An isoleucine sits on a strand of the DUF4907 domain-containing protein from Adhaeribacter, a greasy side chain flanked in sequence by a lysine and an arginine. Together with a nearby helix, another strand and some glycine-bearing loops, it forms the site our nanobody is modelled against.

The target sequence: MLKTFKSLLLLTFVFSMITGCEGLEKTDKIRSEVLTEVKGKSLVYEMYLTGLDKYRYVYKLAGPQDTTQLFETSFTDASGNYASMELEQTRKGLKIILDRPIEKQTKTVEGVTFELEGTK

The starting nanobody: QVQLQESGGGLVQPGGSLRLSCAASGSISSLNIVGWYRQAPGKQREPVAISLGEDTLRYAEPVKGRFTISRDNAQNKVYLQMNSLKPEDTAVYYCWLFSMREGAGSWGQGTQVTVSS

The two are predicted to dock like this:
């Protein structure tokens, strides 16, 4: 009985530490929106506010049977203004331009090349 | 386009208290994030407290236990109760409102809080 209680306590402790250090809480998601359709799948982004002014954007390609995460980017922003996004058709796919200082990322899924870049 | 107007700032001695109010020109609901930021002379504006929906409150570390954010959605008001004030709390305090539906934020004009002997 005492060993079982110690094991449960250790598991709870480890889980709490891992969740507190690495996990995103579902309550951090403040917005989700479909940006466009690509080859029968939806290009979606999810907007998270973590802490007080840290934003995380997650871009996904959601299909009927699967969802592929394309990009994740983070920035701190004390401006409180909505970051605009523009979508640009390219020869090999689609470019997402976010009005924030982020690193450029590229990913190809099923022959479509997605690009994410910032403006600052 | 929600307009925000702060009030309740002023001069107070260290250890004193102030209550800031923010009146919004439009409706506040659970789809709004509301908050308070501050800007001290020569510093960047920094977040102080936010209310995410109606149940989640977050505070900057230097103000935890001393400041309390609250909202009254029926009257379109946001409050910041500031207790145990310190000279380093001296700043212009700004009300902030973000619409999760519209993806848009609004700022107030600011109210000066000065903590000095």
């Amino acid at each position: 009985m005492l060993k079982t209680f110690k094991s449960l306590l250790l598991l709870t402790f480890v889980f709490s530490m891992i969740t507190g250090c690495e996990g995103l809480e579902k309550t951090d998601k403040i917005r989700s929106e479909v940006l466009t359709e690509v080859k029968g799948k939806s290009l979606v982004y999810e907007m998270y506010l973590t802490g007080l002014d840290k934003y995380r954007y997650v871009y996904k390609l959601a299909g009927p049977q699967d969802t592929t995460q394309l990009f994740e980017t983070s920035f701190t922003d004390a401006s409180g203004n909505y970051a605009s996004m523009e979508l640009e058709q390219t020869r090999k796919g689609l470019k997402i331009i976010l009005d924030r200082p982020i690193e450029k990322q590229t990913k190809t899924v099923e022959g479509v090349t997605f690009e994410l870049e910032g403006t600052k | 386009q929600v307009q925000l107007q702060e009030s309740g700032g002023g001069l107070v001695q260290p250890g004193g208290s102030l209550r800031l109010s923010c009146a919004a020109s439009g409706s506040i609901s659970s789809l709004n994030i509301v908050g308070w930021y501050r800007q001290a002379p020569g510093k960047q504006r920094e977040p102080v407290a936010i209310s995410l929906g109606e149940d989640t409150l977050r505070y900057a570390e230097p103000v935890k236990g001393r400041f309390t954010i609250s909202r009254d959605n029926a009257q379109n008001k946001v409050y910041l109760q500031m207790n145990s004030l310190k000279p380093e709390d001296t700043a212009v305090y700004y009300c902030w409102l973000f619409s999760m539906r519209e993806g848009a934020g609004s700022w107030g004009q600011g109210t000066q809080v000065t903590v000095s002997s």

All the structures and outcomes here are computed, with each design judged at its predicted interface, and nothing is measured. Residues are numbered sequentially along each chain, with no antibody numbering scheme. Each round alters the best design so far, called the template, and is compared with it.

Round 1 tries R58Q in the nanobody's CDR2 loop. The arginine forms a salt bridge with target D28, hydrogen bonds to the backbone of target L49 and G51, and rests against G51. The variant ranks far lower. The prediction cannot settle on a reliable placement for it, which suggests that a shorter, neutral side chain is a poor substitute for arginine's reach and charge.

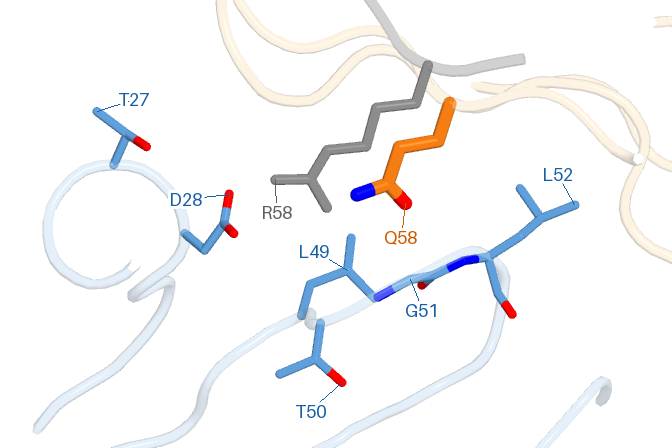
R58Q beside target D28, L49 and G51, with the old side chain in gray, the new one in orange and target residues in blue. Throughout, dashed lines are the polar contacts of just the one model drawn; only those that persist from model to model count as bonds in the text.

Round 2 makes M100R in CDR3, where methionine lies against target I30 and its backbone hydrogen bonds to target R31. The ranking hardly moves, so methionine stays. Arginine keeps those contacts and reaches target L24 and the E25 backbone, but binder Y37 and W107 lose their packing on target A78 and S79. Gains and losses may simply cancel.

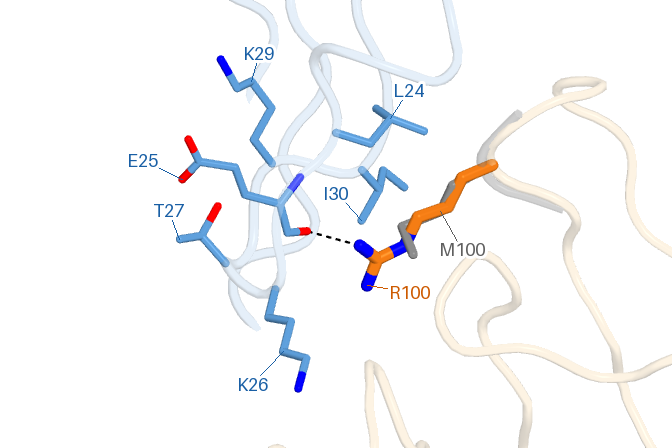
M100R near target L24, E25 and I30, with the old binder overlaid on the new pose.

Next door, binder R101 uses its backbone to hydrogen bond with target R31, and round 3 tests R101E. This change is expected to hurt. Glutamate only grazes R31, and binder R58 stops packing against target G51. An acid beside an arginine looks attractive on paper, but no salt bridge appears, and the lost backbone bond may be the cost.

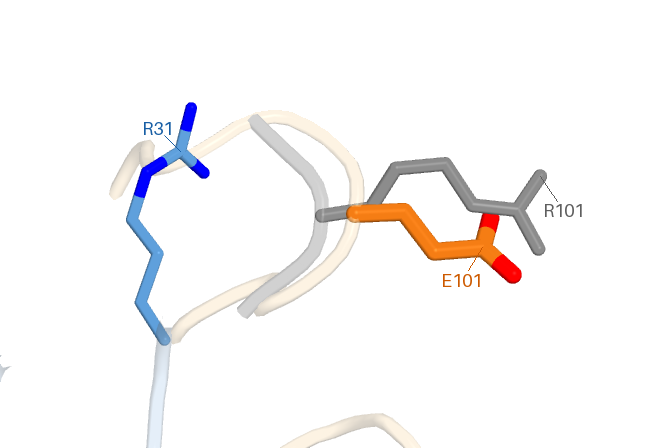
R101E next to target R31.

Round 4 turns to Y59V, replacing a CDR2 tyrosine that just brushes target L52. The calculation strongly disfavors it and finds no dependable binding position. So light a contact does not explain the drop. Perhaps the aromatic ring supports the nanobody's own structure around R58.

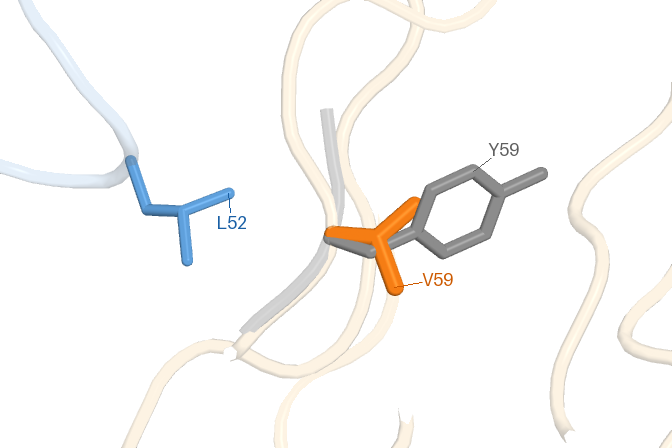
Y59V near target L52, with the variant placed on the earlier design's pose.

In round 5 the change is E102T, at a CDR3 glutamate in glancing contact with target R31. It comes out ahead in the prediction and joins the template. Threonine touches R31 just as lightly, so the contacts leave the gain unexplained. Its branched side chain might suit the loop's backbone shape.

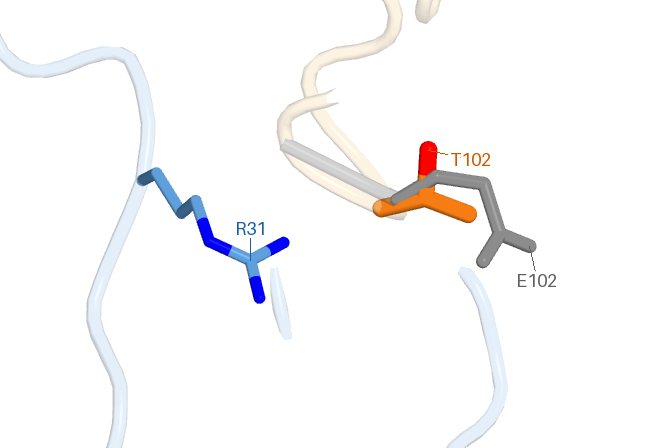
E102T beside target R31, with the old binder overlaid on the new pose.

Round 6 tries A104E, at a CDR3 alanine with no consistent target contact. The result is about level with the template, which keeps its alanine. Glutamate finds no steady partner either, so this position probably faces solvent.

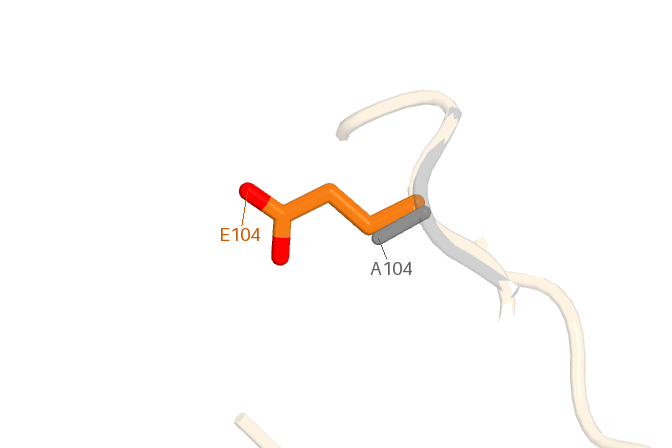
A104E, with no target residue near enough to draw.

Round 7 makes R58N, replacing the arginine that links target D28 with the L49 and G51 backbone. The change is predicted to weaken binding greatly, and no trustworthy pose emerges. Asparagine can donate hydrogen bonds, but it presumably lacks the length and charge to serve these partners together.

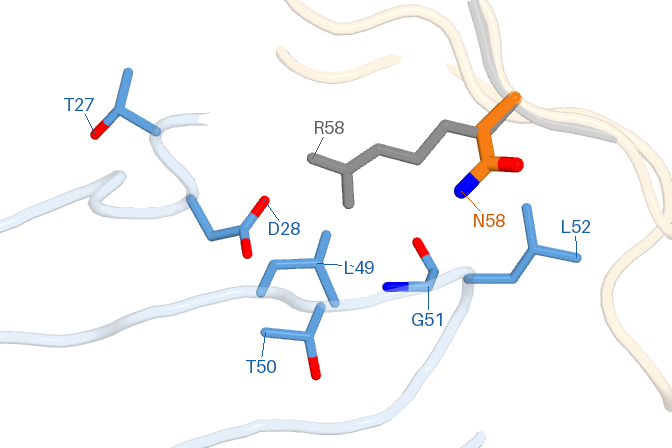
R58N near target D28, L49 and G51, with the variant placed on the earlier design's pose.

Round 8 takes that same arginine, with its salt bridge and backbone bonds, through R58P. This variant ranks lower. The nanobody shifts, bringing proline against target L24 and binder D55 into a salt bridge with target K26, while binder F98 leaves target I30. Proline has no hydrogen bond donor, and the new contacts apparently fall short of replacing the old ones.

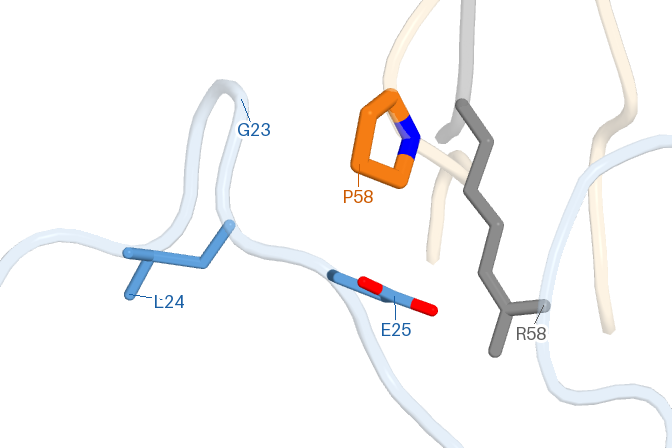
R58P by target G23, L24 and E25, with the old binder overlaid on the new pose.

Round 9 tests M100Q, at the methionine that covers target I30 and bonds through its backbone to target R31. The prediction is essentially unchanged, and so is the template. Glutamine preserves both interactions and adds a hydrogen bond to the I30 backbone. That bond may only repay the cost of taking a polar group out of water.

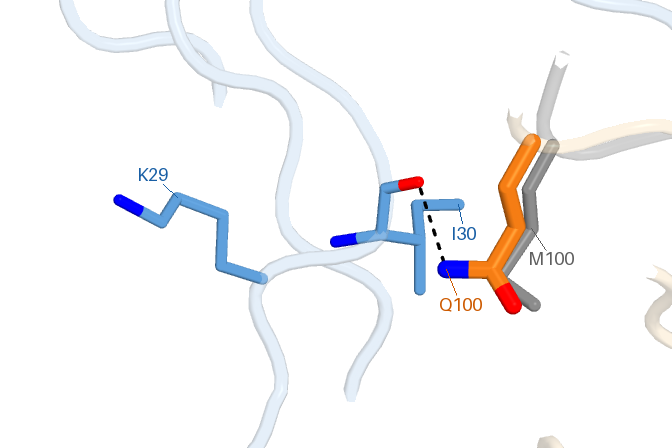
M100Q alongside target K29 and I30.

Round 10 combines R58L+R101P+T102Y. In the template, R58 holds target D28 and the L49 and G51 backbone, R101 makes its backbone bond to target R31, and T102 skims R31. The combination comes out behind in the prediction. In a shifted pose, leucine packs against target L49 and L52 and tyrosine against target Y82, while binder F98 and M100 both come off target I30. Proline, which has no backbone NH, loses the bond to R31. Giving up polar anchors is a plausible cause, though no single change can be blamed.

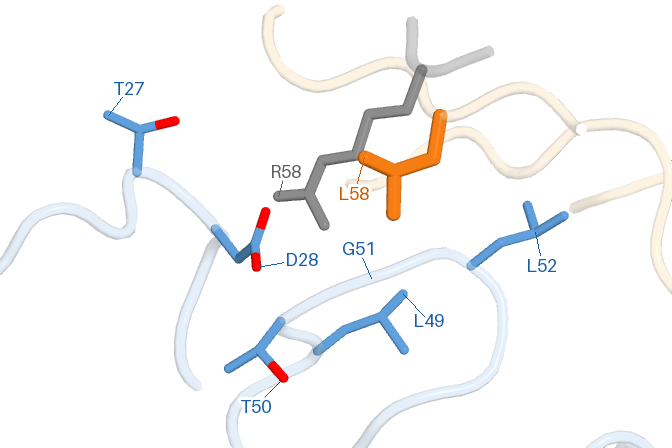
R58L among target D28, L49, G51 and L52.

Round 11 brings T56N+A104E+G105S, one change in CDR2 and two in CDR3. None of the original residues contacts the target steadily. The set is favored by the calculation, and all three changes enter the template. N56 now hydrogen bonds to the backbone of target T27 and S105 to that of target G80, while binder F98 gains packing on target M47. E104 still has no partner and made no difference alone, so the new bonds are the likelier explanation, though their contributions cannot be separated.

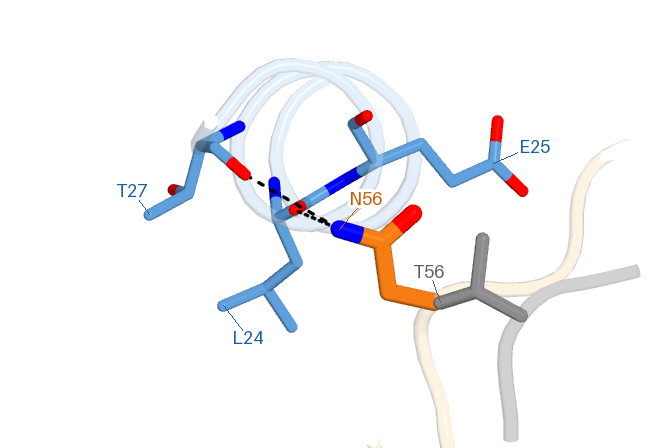
T56N near target L24, E25 and T27.

Round 12 makes N56K+M100Q+R101I. The outgoing asparagine bonds to the target T27 backbone, the methionine lies on target I30, and both CDR3 residues make backbone bonds to target R31. Together the changes are predicted to weaken binding. Lysine forms salt bridges with target E25 and D28 and a hydrogen bond with T27, glutamine bonds to the I30 backbone, and the R31 bonds survive, but binder F98 loses target M47. The contacts give no clear culprit. Exposed salt bridges often contribute little, because water already serves both charges well.

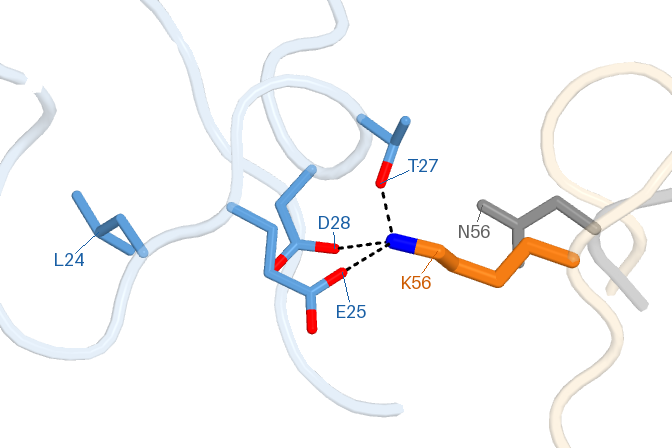
N56K with target E25, T27 and D28.

Round 13 repeats M100R on the current template, where methionine still contacts target I30 and R31. The change is expected to help and is carried forward. Arginine keeps the I30 packing and the backbone bond to R31, and adds a hydrogen bond to the backbone of target K29. In round 2 it reached toward E25 and other packing was lost. The intervening changes may let it settle differently, which shows how a substitution's value can depend on its background.

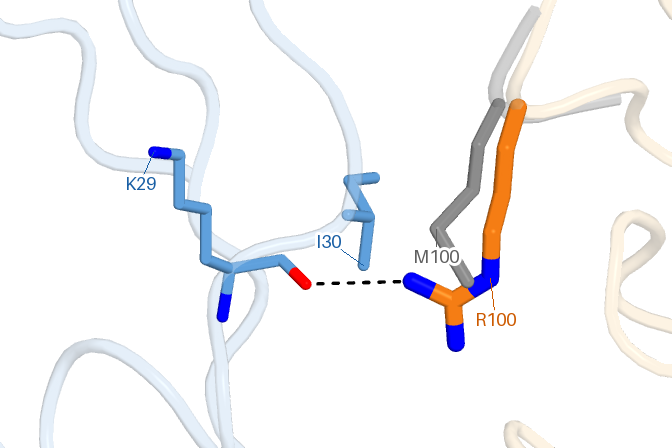
M100R alongside target K29 and I30.

Round 14 swaps three arginines with R58D+R100G+R101V. R58 engages target D28, L49, G51 and L52, R100 runs along target K29, I30 and R31, and R101 bonds to R31. The design falls far behind in the prediction. The pose moves, aspartate contacts target L52, and glycine and valine retain only their backbone bonds to R31. Hydrogen bonds from binder T102 to target R31 and from binder W107 to target N81 also disappear. An acid in place of D28's partner and a missing side chain over I30 could both contribute.

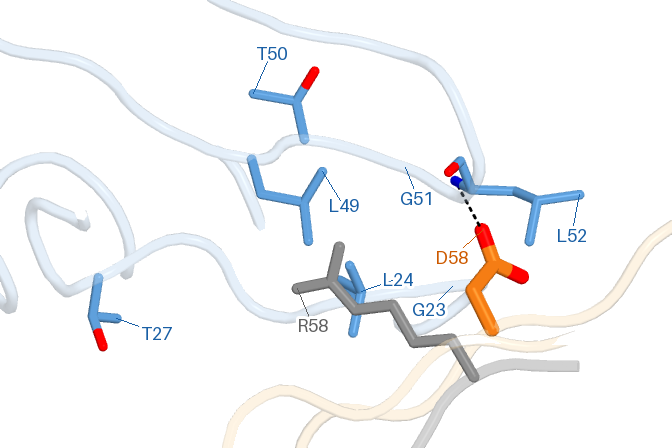
R58D near target T27, L49, G51 and L52.

Round 15 changes the nanobody's own residue 52 with L52Y. This CDR2 leucine makes only faint contact with target T27 and I30. The change is expected to hurt badly. Tyrosine packs against target I30 and L49 and hydrogen bonds to the G51 backbone, while binder R58 loses its hold on G51 and binder R100 its bond to target K29. The larger ring seems to gain its contacts by displacing more valuable ones.

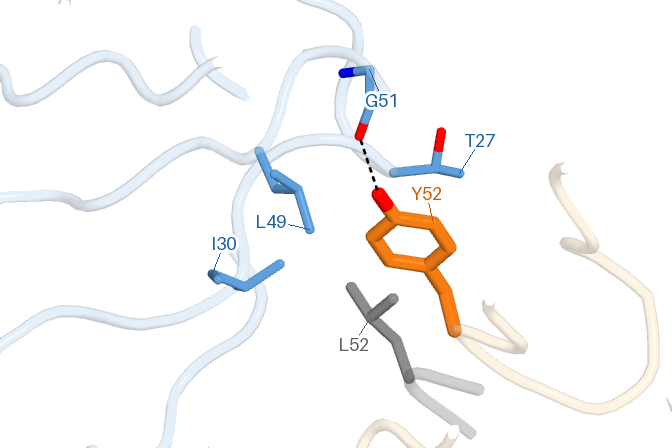
Binder L52Y among target T27, I30, L49 and G51.

Round 16 tries I50L, at a CDR2 isoleucine resting on target L52. The two designs rank about equally, and isoleucine remains. Leucine rests on the same target residue, suggesting that either hydrophobic shape will do.

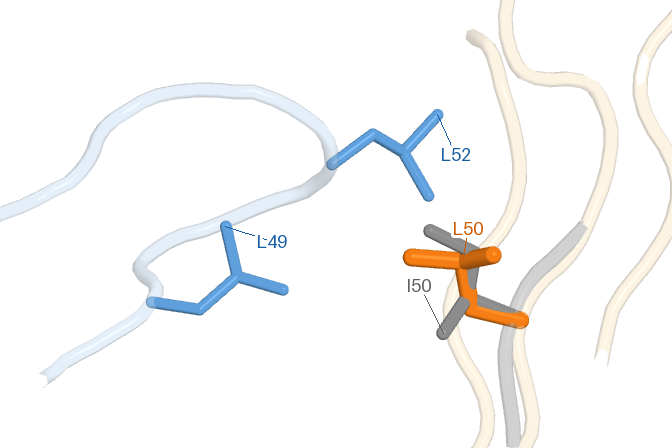
I50L by target L49 and L52, with the old binder overlaid on the new pose.

Round 17 makes R101A, at the arginine whose backbone bonds to target R31. The calculation has no real preference, so the template stands. Alanine keeps the bond, implying that the main chain does the work here. The side chain may matter mainly when it disturbs that bond, as glutamate appears to in round 3.

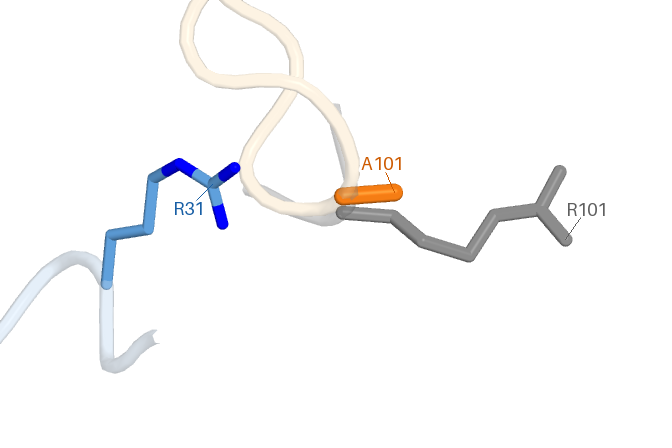
R101A next to target R31.

Round 18 combines I33V+R58F+G103H. I33 in CDR1 touches target I30, R58 ties target D28 to the stretch from L49 to L52, and G103 in CDR3 lightly meets target R31 and Y82. The calculation disfavors the set. Valine still touches I30, phenylalanine lies along L49 to L52, and histidine leans on R31 and Y82. However, R58's polar bonds are gone, as are the bonds from binder R100 to target K29 and binder T102 to target R31. Broader packing apparently does not make up for them, though the three changes are not tested separately.

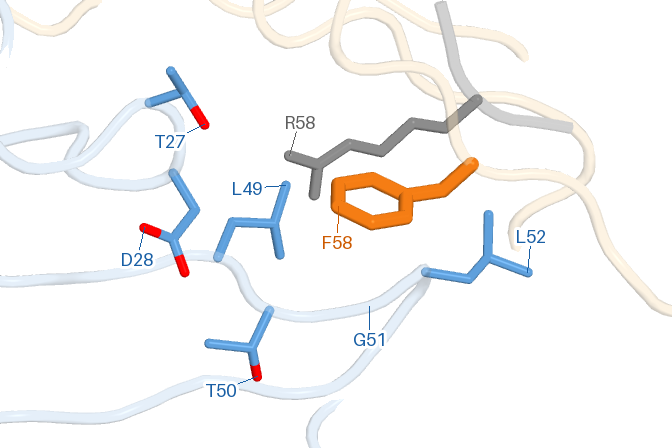
R58F beside target D28 and the segment from L49 to L52.

Round 19 tests R58Q+Y59N+G103A, replacing the arginine paired with target D28, the tyrosine that brushes target L52 and the glycine near target R31 and Y82. The variant ranks much lower. Glutamine touches target G51 and bonds to the L52 backbone without a salt bridge, asparagine only grazes L52, and alanine packs against R31 and Y82. Binder F98 slips off target I30, and the R100 bond to K29 and T102 bond to R31 are lost again. The drop is consistent with the earlier single changes at positions 58 and 59, and says little about G103A itself.

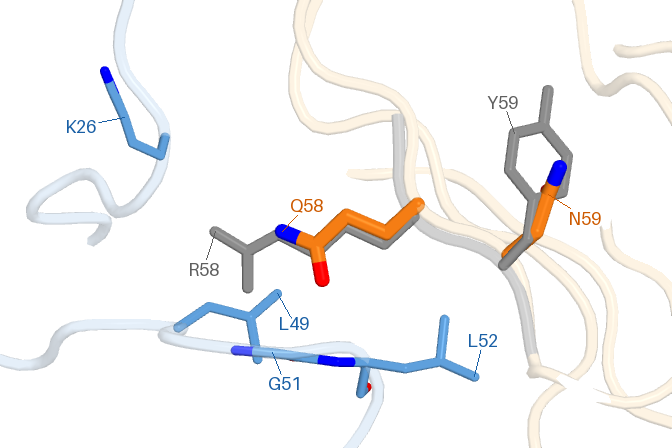
R58Q+Y59N near target L49, G51 and L52, with the old binder overlaid on the new pose.

The best design overall is the template from round 13, carrying T56N+M100R+E102T+A104E+G105S. It ranks far higher than the starting nanobody, and its interface is predicted with confidence.

Its sequence: QVQLQESGGGLVQPGGSLRLSCAASGSISSLNIVGWYRQAPGKQREPVAISLGEDNLRYAEPVKGRFTISRDNAQNKVYLQMNSLKPEDTAVYYCWLFSRRTGESSWGQGTQVTVSS

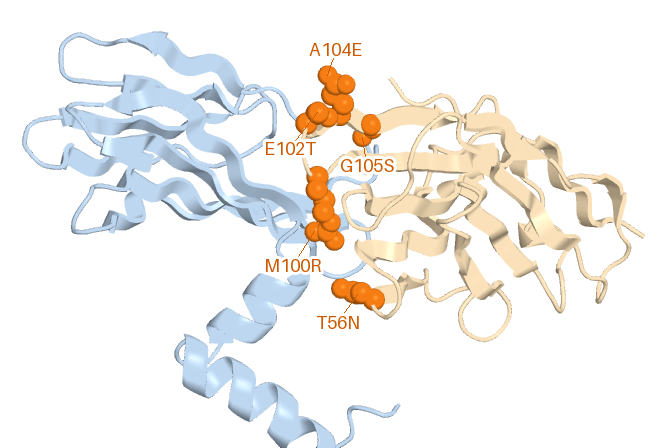
The whole final complex, with the target in pale blue, the binder in pale orange and the side chains that differ from the start as orange spheres.

Above all, the predictions favor arginine at binder position 58, where it pairs with target D28 and bonds to the L49 and G51 backbone. Every design that replaces it ranks lower. They also favor a CDR3 whose backbone at positions 100 to 102 bonds to target R31, with a long side chain at 100 covering target I30. Arginine is preferred at 100 when it can also reach the target K29 backbone, and threonine is preferred to glutamate at 102. Small polar residues at 56 and 105, bonding to the target backbone at T27 and G80, are favored as part of a combined change.

Around those bonds, the best model has hydrophobic cover: binder I33 and F98 on target I30, binder P47 and I50 on target L52, and binder Y37, W96 and W107 on target G80. Most of these go untested, though leucine is tolerated at 50. Alanine at 101 and glutamate at 104 are tolerated too. The calculations argue against tyrosine at binder 52, valine at 59 and glutamate at 101, and more generally against gaining packing at the expense of the D28 salt bridge and the backbone hydrogen bonds.